# Changes to a nanobody modelled against a KTSC domain-containing protein

The target is a KTSC domain-containing protein from Aphanizomenonaceae.

Target sequence: MQLIGYDADSQILQVEFQSGEVYQYFDVEAETWEDFHSADSIGEFSNQQIKGNYECDCIDNIYDEDY

Starting nanobody (VHH), numbered sequentially along the chain: QVQLVESGGGLVQAGGSLRLSCAASGNIASNFERGWYRQTPGSQRELVATIEARYGRFAGNTNYVDSVKGRFTISGDNAKNTVYLQMSSLKPEDTAVYYCNLYFQEDGTSWYYSYWGQGTQVTVSS

Computed backbone of the complex, before any changes:
């Protein structure tokens, strides 16, 4: 199951990857969010359009109890 | 934490019927949209049908891709927090993995969330 979230007020995009890692990406425009949540492949869109294009932070890993 | 579980897929002969189910668990916003999408290997994921909910109830506002109009019906069960896709007059080109989606803005916040199910295979033999 894949989960993505977005807050337009703070422009934070949150992505839960299949690895269990949860990242927040900063300064993401609402237009990018609209393209992302409607993309054919959330993983491919993330690799091509999100990763490396925005400052980010890993905030959690859902498979790691110590995180 | 919301989880989506699809069921009801399988093998069916052309002209047959299937009903897919997508149960949601966890807290969902007062207003949300549920949908069904499908995908074949090497192709883009295609919207099949959507249904809106308001005040925690399915409102009957539905949308369908042209290729399934008149054959597929999306509906919801408020008590079970479950959406259904009734598929009739099935054709081999309907063969795909069917995914359910839940999209909503969390009540009292500016956050939007999109959840996807794991998929259920539908195979229509000629």
């Amino acid at each position: 199951m894949q989960l993505i979230g977005y807050d337009a007020d703070s422009q934070i995009l949150q992505v839960e990857f299949q690895s269990g890692e949860v990242y927040q990406y900063f300064d993401v425009e609402a237009e990018t969010w609209e393209d992302f949540h409607s993309a054919d492949s959330i993983g491919e869109f993330s690799n091509q359009q999100i990763k490396g294009n925005y400052e980010c932070d890993c905030i959690d890993n859902i498979y790691d109890e110590d995180y | 934490q919301v989880q989506l579980v699809e069921s009801g897929g399988g093998l069916v002969q052309a002209g047959g019927s299937l009903r897919l189910s997508c149960a949601a668990s966890g807290n969902i916003a007062s207003n949300f949209e549920r949908g069904w999408y499908r995908q074949t290997p090497g192709s883009q994921r295609e919207l099949v049908a959507t249904i809106e909910a308001r005040y925690g109830r399915f409102a009957g506002n539905t949308n369908y891709v042209d290729s399934v109009k008149g054959r597929f019906t999306i509906s919801g069960d408020n008590a079970k927090n479950t959406v259904y896709l009734q598929m009739s007059s099935l054709k081999p080109e309907d063969t795909a993995v069917y995914y359910c989606n839940l999209y909503f803005q969390e009540d009292g916040t500016s956050w939007y969330y999109s959840y996807w199910g794991q998929g259920t295979q539908v195979t229509v033999s000629s």

All structures and binding changes described here come from computed predictions of each variant's interface, not from measurements.

## Design 1: W111Y and Y113M

Together, W111Y and Y113M are predicted to bind worse than the starting nanobody, which remains the template, the best design so far. Both positions lie in the binder's CDR3 loop. W111 covers target G5, Y6, D7, I12 and Q14 and hydrogen bonds to D7, while Y113 rests on target L3 and G5. The variant cannot be placed reliably on the target. Glycine has no side chain, so G5 plausibly leaves a flat patch suited to broad rings, but neither change can be blamed individually.

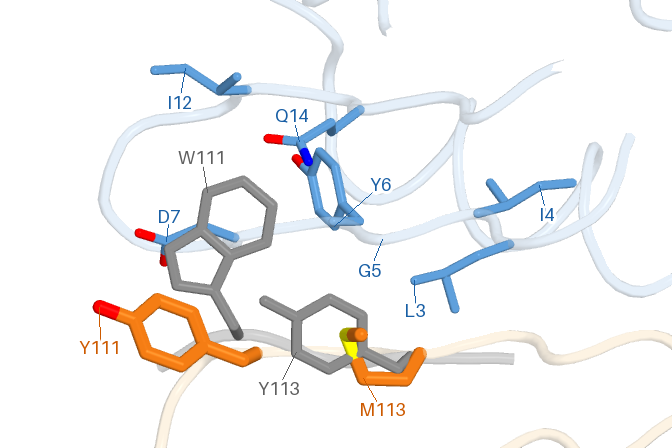
W111Y and Y113M near target L3, G5, D7, I12 and Q14, with old side chains in gray, new ones in orange and target residues in blue. Dashes in these pictures mark polar contacts in a single prediction; some don't hold up in repeat predictions, and the text doesn't count them.

## Design 2: Y103G

Y103G is predicted to be harmful. In the template, this CDR3 tyrosine lies against W33 and H37 on a target helix and hydrogen bonds to W33. Glycine removes the side chain altogether, and the model no longer settles on a binding arrangement. The ring probably helps anchor the binder against these aromatic target residues.

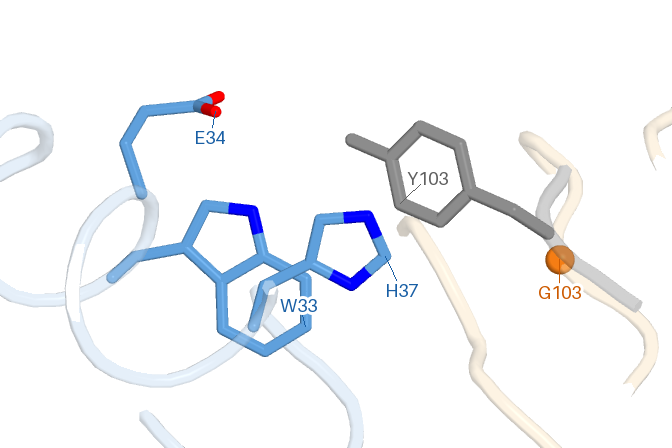
Y103G with target W33, E34 and H37.

## Design 3: Y103K and S110G

With Y103K and S110G, predicted affinity decreases sharply. Lysine puts a flexible, charged chain where the tyrosine ring meets target W33 and H37. Glycine removes the hydroxyl of CDR3 residue S110, which hydrogen bonds to target D7 and D9 in the template. The variant's placement is uncertain, and either loss, or both, could be responsible.

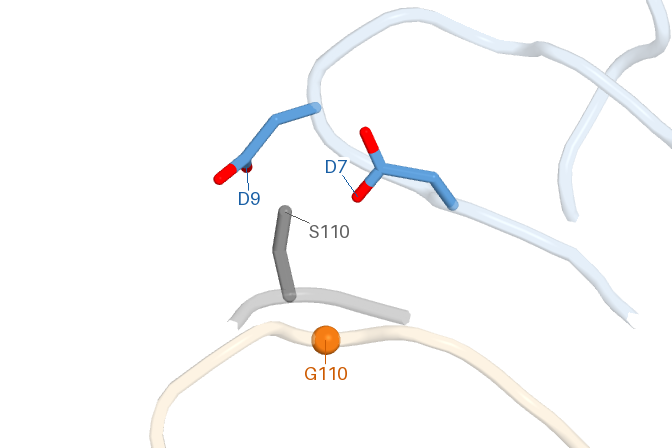
The S110G change with target D7 and D9.

## Design 4: Y103H and S114T

The modelled interaction gets weaker with Y103H and S114T. Histidine offers target W33 and H37 a smaller, more polar ring than tyrosine does. S114, also in CDR3, sits against target I4 and pairs with it through a backbone hydrogen bond, and threonine adds a methyl group close to that backbone. Both changes look conservative, yet no dependable complex emerges, and their effects cannot be separated.

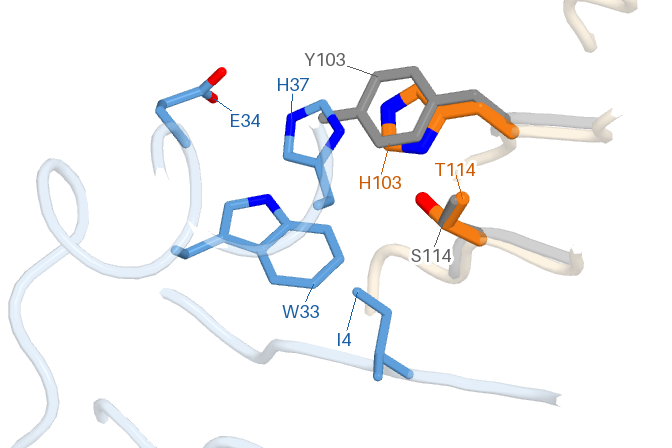
Y103H and S114T with target I4, W33, E34 and H37.

## Design 5: Y103S and W111Y

Combining Y103S with W111Y is expected to hurt considerably. Serine keeps a hydroxyl but has no ring to lay against target W33 and H37, and tyrosine offers less surface than tryptophan to the patch around target G5 and I12. The model cannot position this variant with confidence. Shrinking both aromatic side chains at once is a plausible cause, though the share of each is unknown.

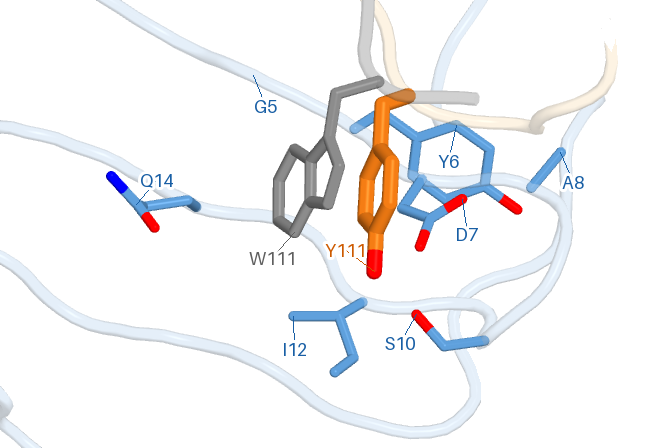
W111Y, with the variant overlaid on the template's pose, near target G5, Y6, D7, I12 and Q14.

## Design 6: Y113E

Y113E alone is predicted to bind worse. The template's tyrosine covers target L3 and G5, a nonpolar stretch of strand, whereas the glutamate variant has no well-defined position on the target. A carboxylate is costly to remove from water and would find no compensating charge on either residue, which suggests that this site prefers an uncharged ring.

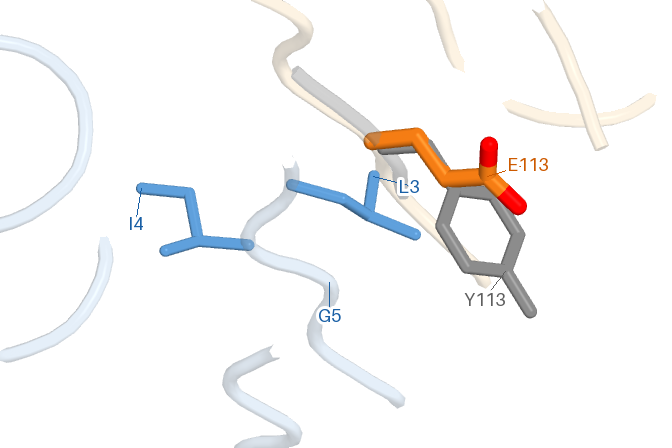
Y113E with target L3, I4 and G5.

## Design 7: Y115N

Y115N is predicted to be helpful, and this design becomes the template. Y115, at the end of CDR3, touches target L3. Asparagine keeps that contact and also reaches target M1, although binder W111 loses its hydrogen bond to target D7. The tyrosine ring is evidently dispensable in the model, and a smaller side chain may fit more easily beside the target's N-terminus.

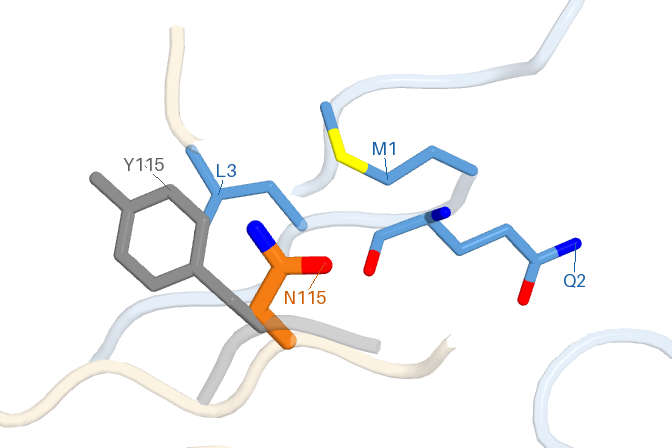
Y115N with target M1, Q2 and L3.

## Design 8: S110Y

S110Y makes the modelled interaction much weaker than in the Y115N template. Serine holds its hydroxyl close to the binder backbone, where it hydrogen bonds to target D7 and D9. Tyrosine carries its hydroxyl at the far end of a rigid ring, probably too far out to serve the same aspartates. The variant yields no trustworthy arrangement in which to check this.

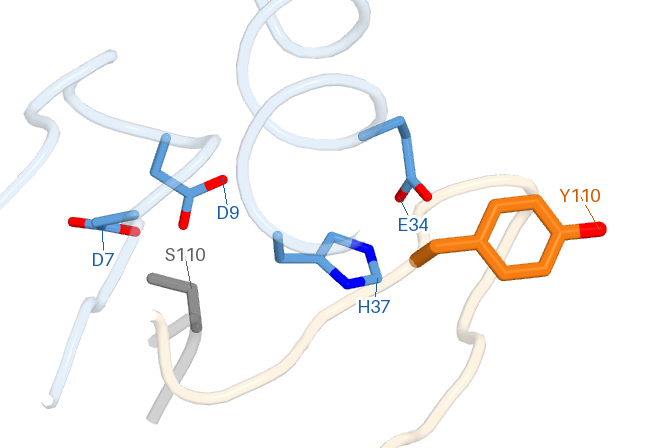
S110Y, with the variant overlaid on the template's pose, shown with target D7, D9, E34 and H37.

## Design 9: S114Y

Predicted affinity decreases with S114Y. Serine and tyrosine both form the backbone hydrogen bond with target I4, and both lie against target I4 and H37, so the contacts do not explain the result. One possibility is that the space between the target's strand and helix accommodates a small side chain more comfortably.

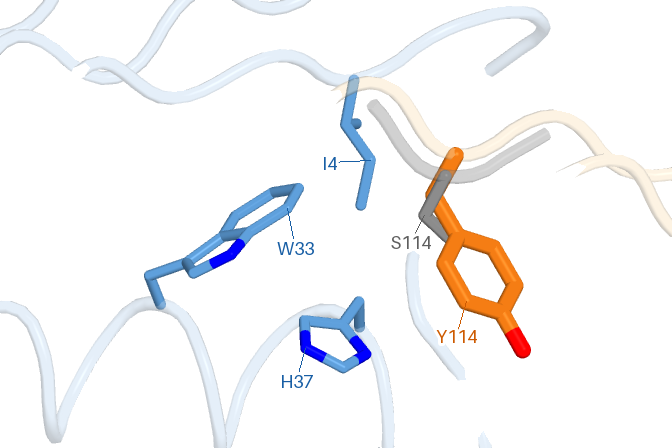
S114Y with target I4, W33 and H37.

## Design 10: N115V

N115V is predicted to bind better and is carried forward in the template. Valine gives up asparagine's contact with target M1 and stays against target L3, so touching M1 is not required for a gain. A compact nonpolar side chain is a reasonable partner for leucine, and valine's branching suits an extended backbone. The contacts alone do not establish why it outperforms asparagine.

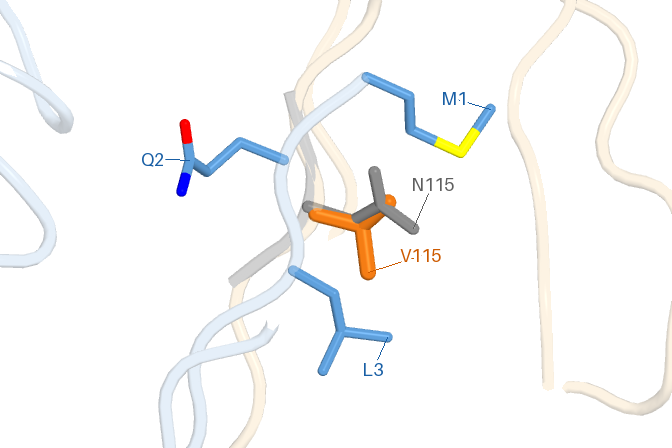
N115V with target M1, Q2 and L3.

## Design 11: S114T

Made alone in the V115 template, S114T is expected to hurt. The backbone hydrogen bond with target I4 survives, but threonine lies against target W33 and H37, whereas serine nestles against I4. The added methyl group may prevent a close fit to the strand. Together with S114Y, this suggests that extra bulk is unwelcome at this position even when it finds something to touch.

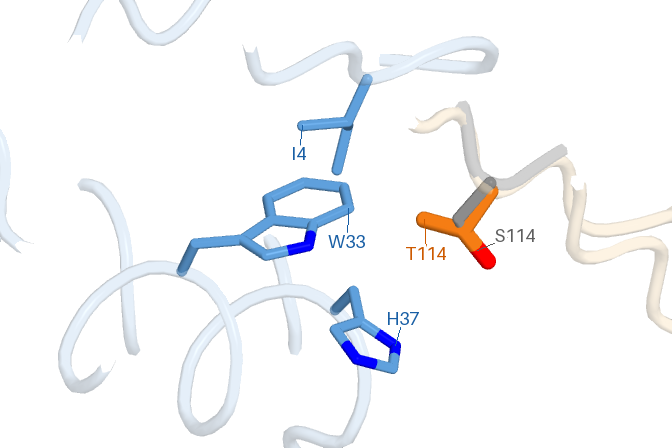
S114T with target I4, W33 and H37.

## Design 12: Y103T

The modelled interaction gets weaker with Y103T. In the current template, tyrosine rests on target W33 and H37, while threonine makes no lasting contact with the target. Binder Y112 also loses its contact with target W33. Like glycine, threonine appears too short to reach the helix, and the loss seems to loosen neighbouring packing as well.

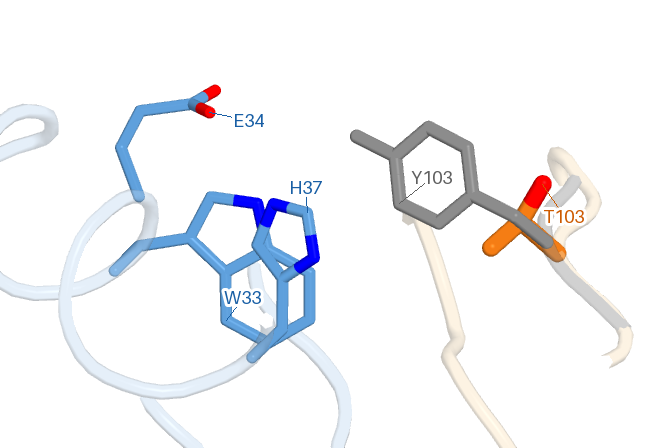
Y103T with target W33, E34 and H37.

## Design 13: W111H and S114Y

W111H with S114Y is predicted to be very harmful. Histidine shrinks the ring system that spans target G5, Y6, D7, I12 and Q14, and tyrosine enlarges the residue beside target I4. The model finds no convincing placement for the variant. S114Y was unfavorable alone in an earlier template but stayed docked, so W111H may add to the damage, although this pair does not isolate it.

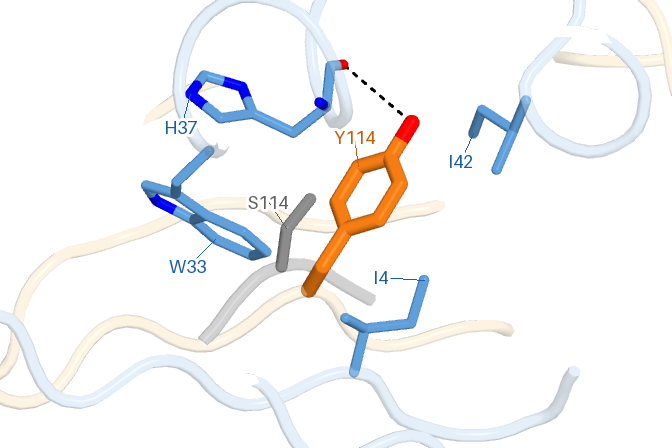
The S114Y change with target I4, W33, H37 and I42.

## Design 14: D107E and V115S

With D107E and V115S, predicted affinity increases, and both changes enter the template. CDR3 position 107 makes no persistent contact with the target as either aspartate or glutamate. At position 115, valine's packing against target L3 gives way to a hydrogen bond from serine to the backbone of target Q2.

The surrounding interface shifts too. Binder V2 now touches target L3, S114 touches target H37, and framework residue W116 hydrogen bonds to the backbone of H37. In exchange, W116 loses its backbone pairing with target Q2, binder Q44 leaves target D40, and Y112 leaves target W33. The new hydrogen bond makes V115S the more obvious explanation, but neither change is tested alone, so the gain belongs to the pair.

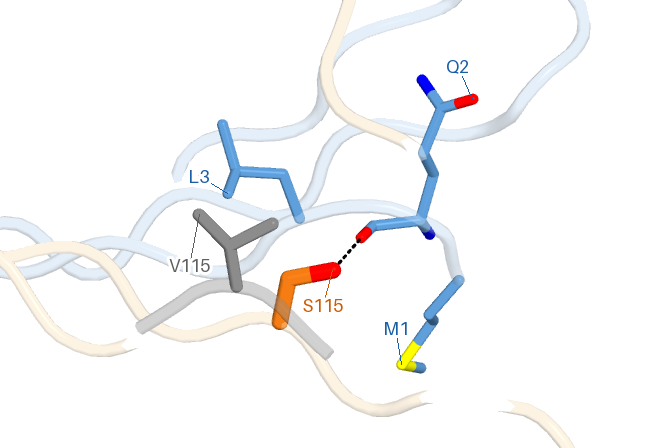
The V115S change with target M1, Q2 and L3.

## Design 15: Y103Q and S110R

Y103Q with S110R is predicted to bind much worse than the new template. Glutamine only grazes target H37, against which tyrosine sits firmly, and binder S114 loses its H37 contact as well. Arginine lies against target D9 and forms a salt bridge with it, replacing serine's hydrogen bonds to D7 and D9. Pairing opposite charges is therefore not enough to rescue this design, though the result does not show which change costs more.

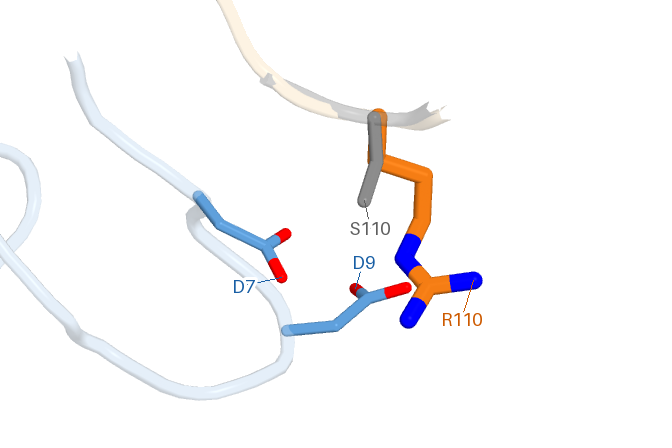
The S110R change with target D7 and D9.

## Design 16: W111H

W111H on its own is expected to hurt substantially. Tryptophan lies across target G5, Y6 and D7 and extends to I12 and Q14 on the neighbouring strand. With histidine, the binding arrangement becomes uncertain. A small, polar ring probably cannot cover this broad surface, a reading consistent with the poorer predictions for both designs containing W111Y.

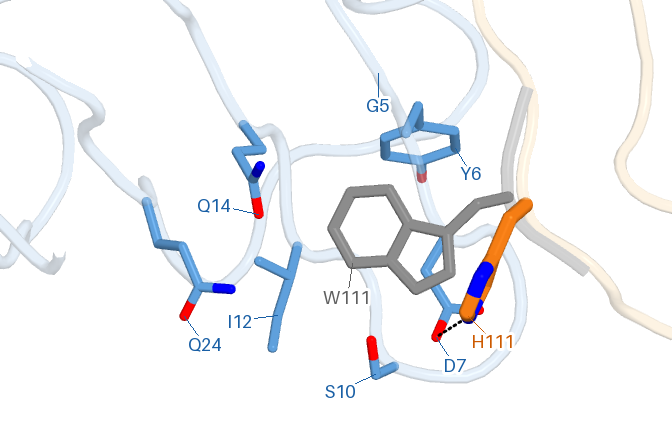
W111H with target G5, Y6, D7, I12 and Q14.

## Design 17: S115H

Predicted affinity decreases steeply with S115H. Histidine leans on target L3, as the original tyrosine did, but lacks serine's hydrogen bond to the backbone of target Q2. The contacts of binder V2 with target L3 and of S114 with target H37 also disappear. Across tyrosine, asparagine, valine, serine and histidine, the pattern suggests that a compact side chain lets this end of CDR3 settle better than a ring does.

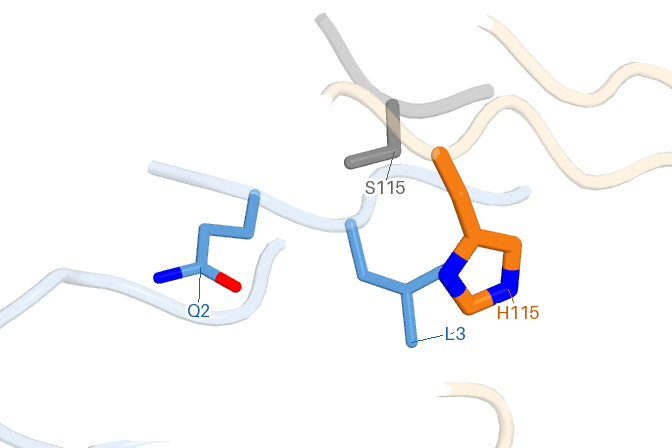
S115H with target Q2 and L3.

## Design 18: Y113R

The modelled interaction becomes far weaker with Y113R. Arginine replaces the ring over target L3 and G5 with a long, positively charged chain, and the variant cannot be docked reliably. Glutamate was also unfavorable here, so the sign of the charge is probably not the issue. Losing a flat, largely nonpolar surface would account for both results and is compatible with the design containing Y113M.

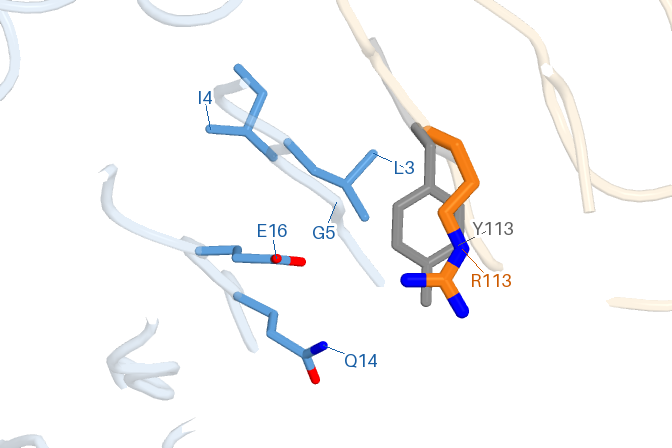
Y113R with target L3, G5, Q14 and E16.

## Design 19: S110Y

In the template carrying E107 and S115, S110Y is again predicted to be strongly harmful. Serine still hydrogen bonds to target D7 and D9, and the tyrosine variant once more has no clear position on the target. The same result in different templates supports the inference that these aspartates are best met by a short hydrogen-bond donor.

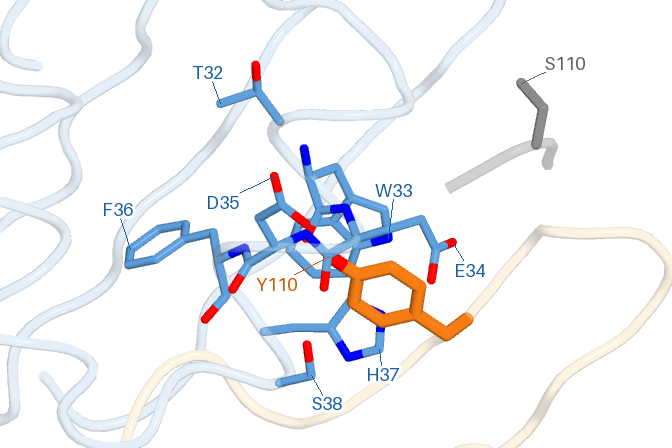
S110Y, with the variant overlaid on the template's pose, shown with target residues including W33, E34, D35 and H37.

## The resulting nanobody

Design 14 is the best overall. It differs from the start by D107E and Y115S, the latter reached by way of asparagine and valine. It is predicted to bind far better than the starting nanobody, with moderate confidence in the modelled interface.

Final sequence: QVQLVESGGGLVQAGGSLRLSCAASGNIASNFERGWYRQTPGSQRELVATIEARYGRFAGNTNYVDSVKGRFTISGDNAKNTVYLQMSSLKPEDTAVYYCNLYFQEEGTSWYYSSWGQGTQVTVSS

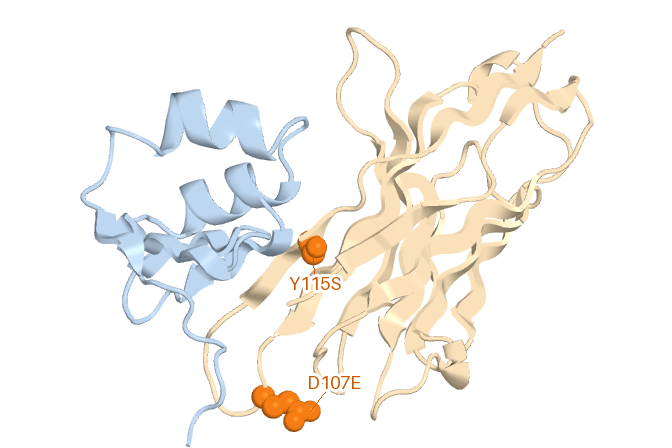
The whole final complex, with the target in pale blue, the binder in pale orange and the side chains that differ from the start as orange spheres.

## What the predictions favor for this target

The predictions favor a CDR3 that runs alongside the target's N-terminal strand, with backbone hydrogen bonds from binder Y112 to target Y6 and from S114 to target I4. Along this stretch they favor large aromatic side chains at binder positions 111 and 113: tryptophan over target G5, I12 and Q14, and tyrosine over target L3 and G5. Tyrosine is also preferred at position 103, facing the target helix at H37.

The positions between and beside the strand's aromatic contacts favor small side chains. Serine at 110 hydrogen bonds to target D7 and D9, and serine at 114 fits beside target I4. Position 115 does best with a compact residue, and the best design has serine there, bonded to the backbone of target Q2 and accompanied by E107, whose own contribution is unknown. Framework contacts, never varied directly, complete the modelled interface: binder Q1 and V2 meet target Q2 and L3, Q39 and R45 meet target D40, and W116 meets target H37 and I42.

The predictions argue against shrinking the rings at 103 or 111, placing either charge at 113, adding bulk at 110 or 114, and putting a ring at 115.